Engineer: The target is nitrate reductase from Diacronema lutheri, possibly a single domain of it.

Target sequence: MIQLGKANGAARAELARVRDAVEAKLPASGEWADVAVMVNQIECKEPGCAPIETVISLLVIGAPRKAKVFKPVAEVTEADVDAVVLELLRIGAPAS

Starting nanobody: QVQLQESGGGLVQAGGSLRLSCAASGNLSNVILMGWYRQAPGKEREFVAGIFRAGSTIYADSVKGRFTISRDNAKNTVYLQMNSLKPEDTAVYYCAVAKLLSAASLDVYHYWGQGTQVTVSS

Folding the sequences together gives this model.
């Protein structure tokens, strides 16, 4: 994973903003305080993808669950966060 | 356990409106989202709309701009206002609560209502 804007105070603040927005969608107490939310930017060089993408990860038993927002972290909106949380928690399509 | 009671379904002409209600009771700790799914005959159940515990809302693309979800926290009740209804909106609508069972594995359990029929005639 390639991260752009590392060590930049403004970029670091935007990563924290998105992390905090994700955390706000989760329950605030009990075992939920231990859920690790990670937010990174990556560069995508493939044709047709956005040059800078935001990856949001939740740590779970086994491999982390990941979802992408195809825009730089500074452009990530609350609607993007809501969609990501739905995907990461698999709420939008019930398990049969 | 969580119990869900839906109301407000029925028959309506295309272009019309309906408002669904869902009252939730029981153990609502660790609820992440309350919302609505629908299932038309011969199709898989699909997500329609949800409201997160923090209050933000999310919609399936097929209903954006026509449906509005809202919540009354004092009554643990969510509402789905359905406007500009189309025949393709015909389905059994299910209220659902998504509740986290384990933070370590992020296991989410869905509680379902019995469903309410919405029929949109042309």
């Amino acid at each position: 994973m390639i991260q752009l804007g590392k060590a930049n105070g403004a970029a670091r603040a935007e990563l924290a903003r998105v992390r905090d927005a994700v955390e706000a969608k989760l329950p605030a107490s009990g075992e939920w305080a231990d859920v690790a939310v990670m937010v990174n930017q990556i560069e995508c060089k493939e044709p047709g993808c956005a040059p800078i993408e935001t990856v949001i990860s939740l740590l779970v038993i086994g491999a982390p669950r990941k979802a992408k927002v195809f825009k730089p972290v500074a452009e990530v909106t609350e609607a993007d966060v809501d969609a990501v949380v739905l995907e990461l928690l698999r709420i939008g399509a019930p398990a049969s | 356990q969580v119990q869900l009671q839906e109301s407000g379904g029925g028959l309506v002409q295309a272009g019309g409106s309906l408002r669904l209600s869902c009252a939730a009771s029981g153990n609502l700790s660790n609820v992440i989202l309350m919302g609505w799914y629908r299932q038309a005959p011969g199709k898989e159940r699909e997500f329609v709309a949800g409201i997160f515990r923090a209050g933000s809302t999310i919609y399936a693309d097929s209903v954006k701009g026509r449906f509005t979800i809202s919540r009354d926290n004092a009554k643990n009740t969510v509402y789905l206002q359905m406007n500009s209804l189309k025949p393709e909106d015909t389905a059994v609508y299910y209220c659902a609560v998504a509740k986290l069972l384990s933070a370590a594995s992020l296991d989410v359990y869905h509680y379902w209502g019995q469903g309410t029929q919405v029929t949109v005639s042309s």

Analyst: The structures and binding effects discussed here, however plausible, are computed rather than measured.

Engineer: Numbering each chain sequentially, binder I58 in CDR2 rests against target D82, A83 and L86. Does I58V give better affinity than the starting design has?

Analyst: No, predicted affinity is about equal, so the starting design remains the incumbent. Valine still reaches target D82 and L86, suggesting that the lost A83 contact matters little.

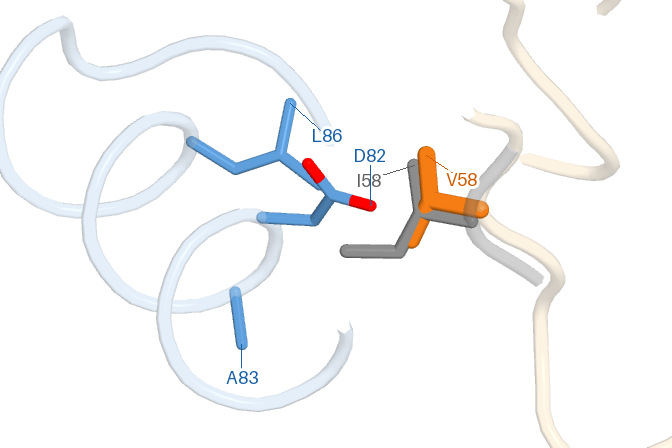
I58V is shown with the old side chain gray, the new one orange, and target D82, A83 and L86 blue. Dashes in these pictures mark polar contacts in a single prediction; the text counts only contacts that most of the models share.

Engineer: Binder K99 in CDR3 has no steady contact with the target. Is K99A good or bad for binding?

Analyst: Good, by prediction, and this variant becomes the incumbent. Alanine makes no steady contact either, so the effect looks indirect. Elsewhere, binder F47 trades target L86 for P94, binder F52 and A54 pick up target L86 and A24 respectively, and binder Y37 loses its hydrogen bond to target I91.

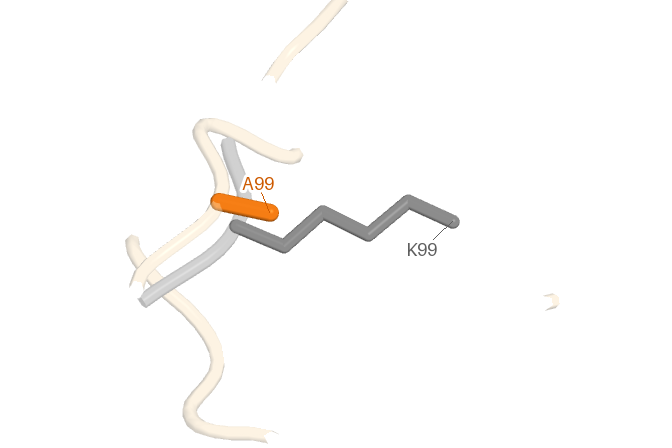
K99A is shown with no target residue close enough to draw.

Engineer: Binder I32 in CDR1 touches target L89 and I91. In CDR2, S56 hydrogen-bonds to target K25 and D82, and in CDR3, L100 meets target P27 and W32. How do I32V, S56T and L100E together affect the favorability of binding?

Analyst: It is predicted to fall sharply. No reliable bound arrangement emerges. Placing a charged glutamate against nonpolar rings may be costly, but none of these mutations can be blamed individually.

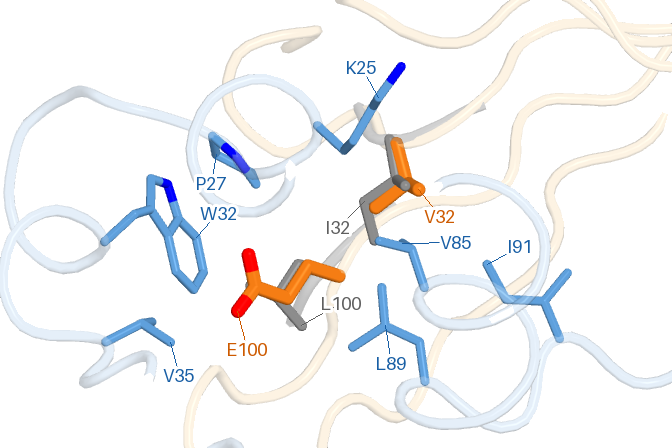
I32V and L100E are laid onto the earlier design's pose, near target P27, W32, L89 and I91.

Engineer: Binder L106 in CDR3 nestles among target V35, L58, V60, R65 and L89. Does L106I make the nanobody stick better?

Analyst: No, modelled binding is far worse. Isoleucine keeps most of those neighbors but loses target L89, and binder R53 and A104 lose their hydrogen bonds to the target backbone. Branching nearer the main chain probably fits this mostly hydrophobic patch poorly.

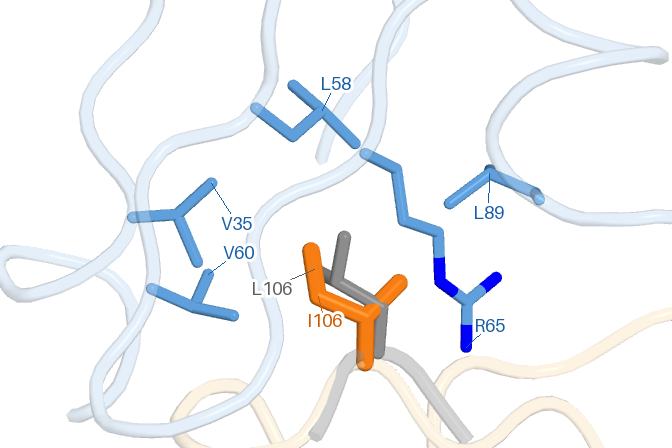
L106I appears among target V35, L58, V60, R65 and L89.

Engineer: Binder A104 in CDR3 touches target I61, and their backbones share a hydrogen bond. Verdict on A104G?

Analyst: Detrimental, in the prediction. Glycine only grazes target E31, V35, V60 and I61, and the hydrogen bond is gone. Its extra flexibility may loosen the loop.

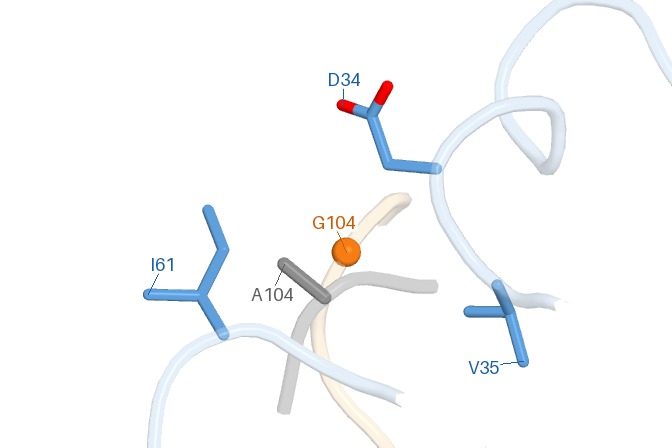
A104G is drawn beside target D34, V35 and I61.

Engineer: Take that same alanine against target I61. Does A104R give better affinity than the incumbent has?

Analyst: No, computed affinity is about equal, and alanine stays. Arginine preserves both the backbone bond and the packing with target I61, so backbone placement seems to matter more here than side-chain size.

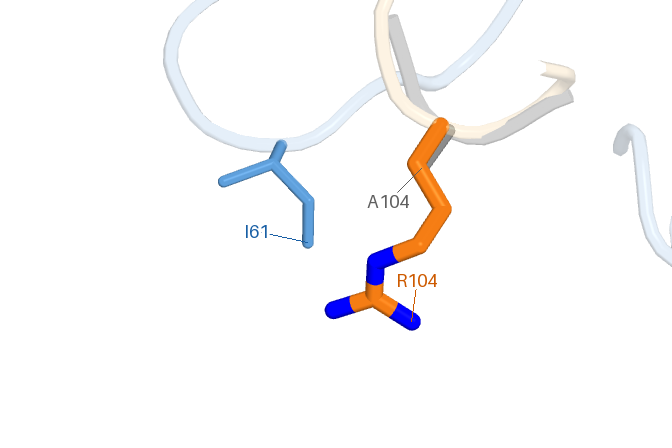
A104R is shown next to target I61.

Engineer: Binder R53 in CDR2 lies along target K25, L26 and P27, hydrogen-bonding to the L26 backbone. Is R53S good or bad for binding?

Analyst: Bad, as modelled. Serine holds no lasting contact, and neighboring binder A54 loses target A24. Serine is presumably too short to supply arginine's packing or reach its hydrogen-bond partner.

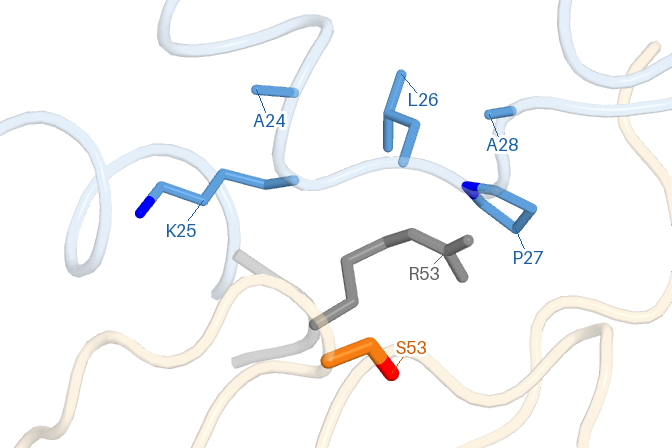
R53S appears beside the target stretch from A24 to A28.

Engineer: Binder I32 touches target L89 and I91, binder R53 bonds to target L26, and binder A98 in CDR3 meets target I91. What do I32Q, R53N and A98P together do to the favorability of binding?

Analyst: It drops steeply in the prediction, and the variant cannot be placed on the target with confidence. Added polarity at 32, shorter reach at 53 and a constrained backbone at 98 could each contribute.

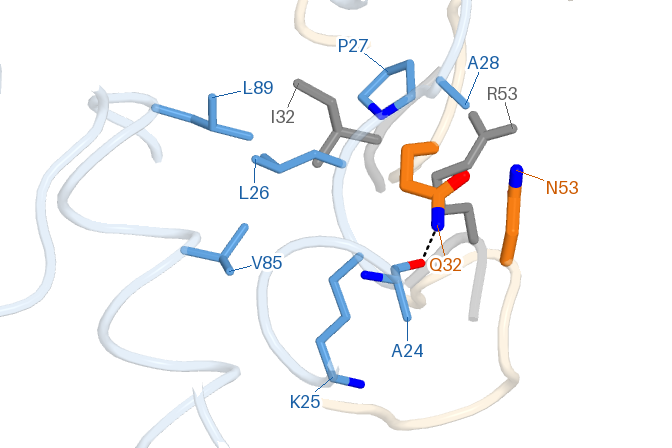
I32Q and R53N are shown with target residues including K25, L26, P27 and L89.

Engineer: Back to binder L106, among target V35, L58, V60, R65 and L89. Does L106M tighten binding?

Analyst: No, binding is expected to be much weaker. Methionine keeps the hydrophobic partners, adds target L26 and has a backbone hydrogen bond to R65, while binder A54 loses target A24. These contacts hardly explain so large a loss, though leucine's particular shape may matter.

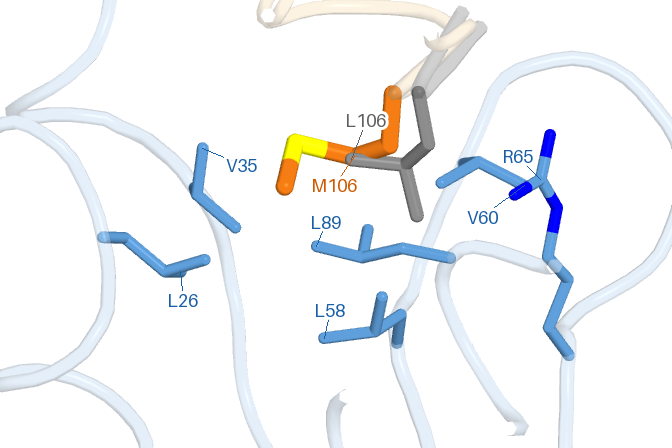
L106M sits among target L26, V35, L58, V60, R65 and L89.

Engineer: Binder A54 in CDR2 touches target A24. Verdict on A54D?

Analyst: Beneficial, by prediction, and it joins K99A in the incumbent. Aspartate keeps target A24 and forms a salt bridge with K25, while binder S56 switches a hydrogen bond from target K25 to E78. The new charge pair probably outweighs repulsion from nearby target E78.

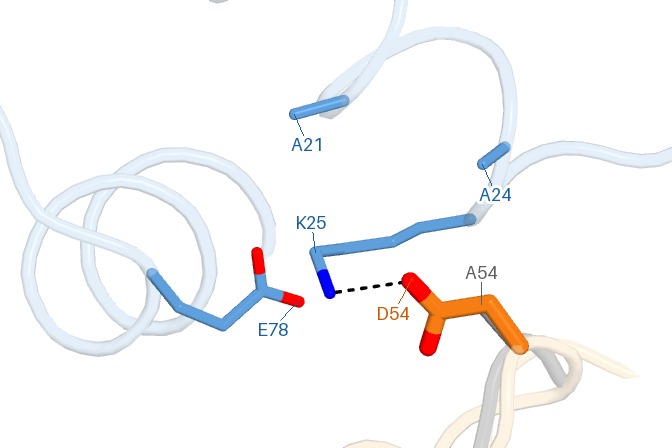
A54D is drawn with target A21, A24, K25 and E78.

Engineer: Binder S56 now hydrogen-bonds to target E78 and D82, binder I58 touches target D82, and binder L106 meets target L58, V60, R65 and L89. Do S56D, I58Y and L106T together improve affinity?

Analyst: No, predicted affinity is far poorer. Aspartate forms a salt bridge with target K25 but sits near the like charges of E78 and D82. Tyrosine rests on target L86, and threonine keeps target L58, V60 and L89 while hydrogen-bonding to R65. Repulsion and the loss of leucine are both plausible causes, which this variant cannot separate.

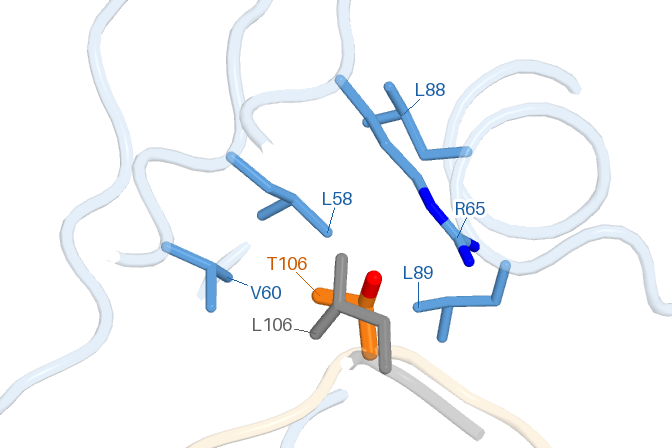
L106T is shown with target L58, V60, R65, L88 and L89.

Engineer: Binder N30 in CDR1 touches target W32, binder L100 meets target P27 and W32, and binder A104 rests on target I61. Are N30F, L100V and A104R together good or bad for binding?

Analyst: Good, as computed, and all three enter the incumbent. Phenylalanine lies against target P27 and W32. Valine touches target W32 and L89, with a backbone hydrogen bond to W32. Arginine forms a salt bridge with target E31, which also gains hydrogen bonds from binder S102 and A103.

Better coverage of the nonpolar rings and a new polar network could both help. No single mutation earns the credit, and A104R alone made little difference earlier.

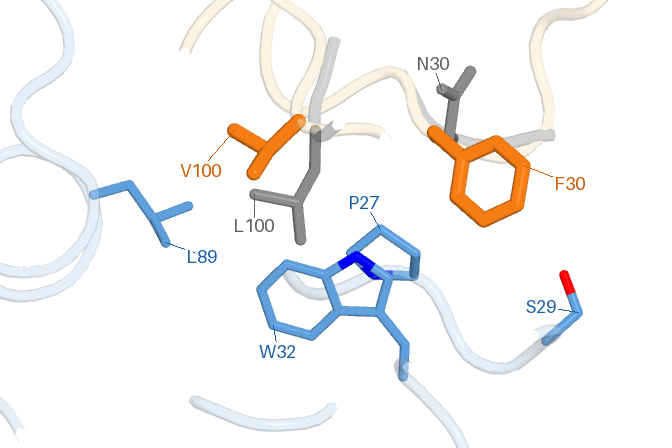
L100V and N30F appear beside target P27, S29, W32 and L89.

Engineer: Binder I58 still touches target D82. How does I58P affect the favorability of binding?

Analyst: It is predicted to fall a long way. Proline touches target D82 and L86, but binder F30, I32 and F47 lose target W32, I91 and P94 respectively. Since valine was tolerated here, the likely problem is proline's backbone, which is constrained and cannot donate a hydrogen bond.

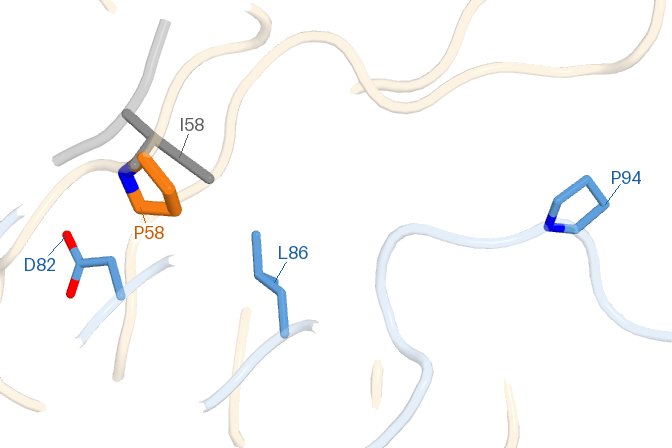
I58P is drawn with target D82, L86 and P94.

Engineer: Binder R104 holds target E31 through packing, a salt bridge and a backbone hydrogen bond. Does R104N make the nanobody stick better?

Analyst: No, modelled binding stays roughly where it was, so arginine remains. Asparagine keeps the backbone bond, makes another hydrogen bond to target E31 and touches I61. The salt bridge appears replaceable.

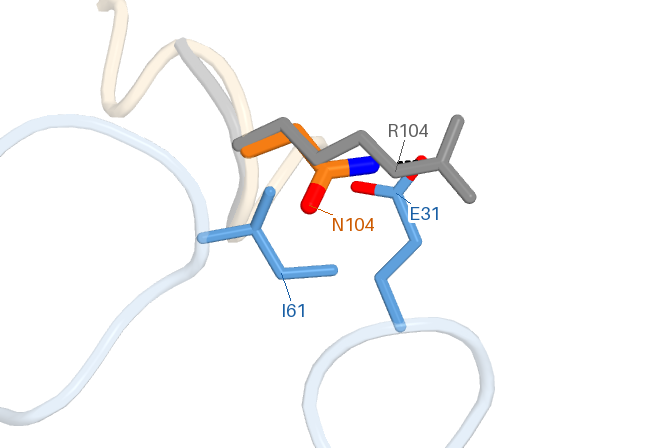
R104N is shown beside target E31 and I61.

Engineer: Binder L106 now lies against target W32, V60 and R65. Verdict on L106I in this setting?

Analyst: Detrimental to predicted binding, though less severely than before. Isoleucine keeps target W32 and R65 but exchanges V60 for L89. Again, the site seems sensitive to where the side chain branches.

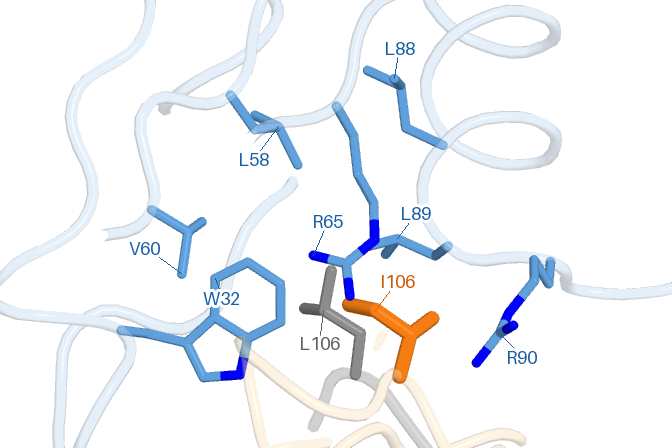
L106I appears among target residues including W32, V60, R65 and L89.

Engineer: Binder A98 touches target I91. Does A98I give better affinity than the incumbent has?

Analyst: No, expected affinity is about equal, and alanine stays. Isoleucine also touches only target I91, so its added bulk apparently finds nothing more to grip.

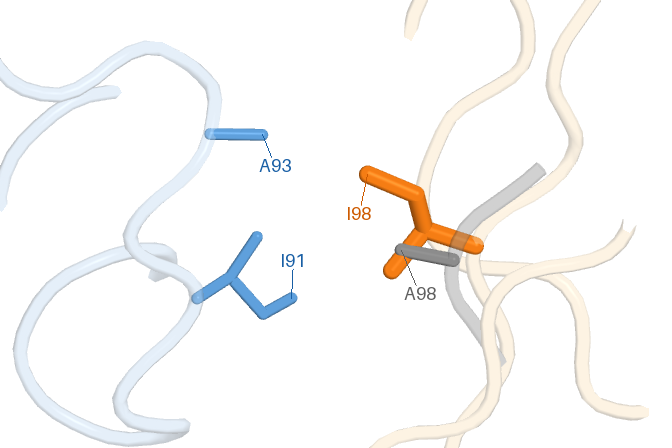
A98I is drawn beside target I91 and A93.

Engineer: Which design is best overall?

Analyst: The incumbent carrying N30F, A54D, K99A, L100V and A104R. It is predicted to bind far better than the starting nanobody, and its interface is modelled with confidence.

Final sequence: QVQLQESGGGLVQAGGSLRLSCAASGNLSFVILMGWYRQAPGKEREFVAGIFRDGSTIYADSVKGRFTISRDNAKNTVYLQMNSLKPEDTAVYYCAVAAVLSARSLDVYHYWGQGTQVTVSS

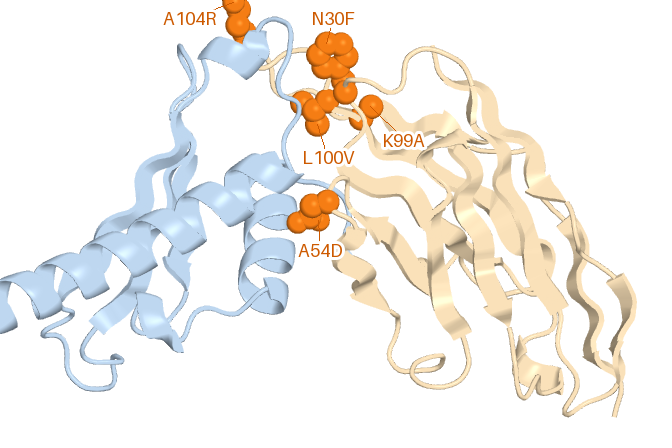
The whole final complex shows the target in pale blue, the binder in pale orange, and side chains that differ from the start as orange spheres.

Engineer: What does this target want from a binder?

Analyst: The predictions favor leucine at binder 106, against target W32, V60 and R65. In CDR2, they favor a long arginine at 53 to reach the target L26 backbone, and aspartate at 54 to pair with target K25. Alanine is preferred to lysine at binder 99, apparently indirectly.

As a group, binder F30, V100 and R104 are favored, with hydrophobic side chains around target W32 and polar bonds to target E31, although asparagine serves about as well at 104. The modelled interface also keeps hydrophobic binder I32 against target L89 and I91, and small, polar binder S56 by target E78 and D82, though neither was changed alone. Binder 58 accepts valine and 98 accepts isoleucine, without clear gain.

The predictions argue against proline at binder 58, glycine at 104, shortening 53 to serine, and even conservative replacements for leucine at 106.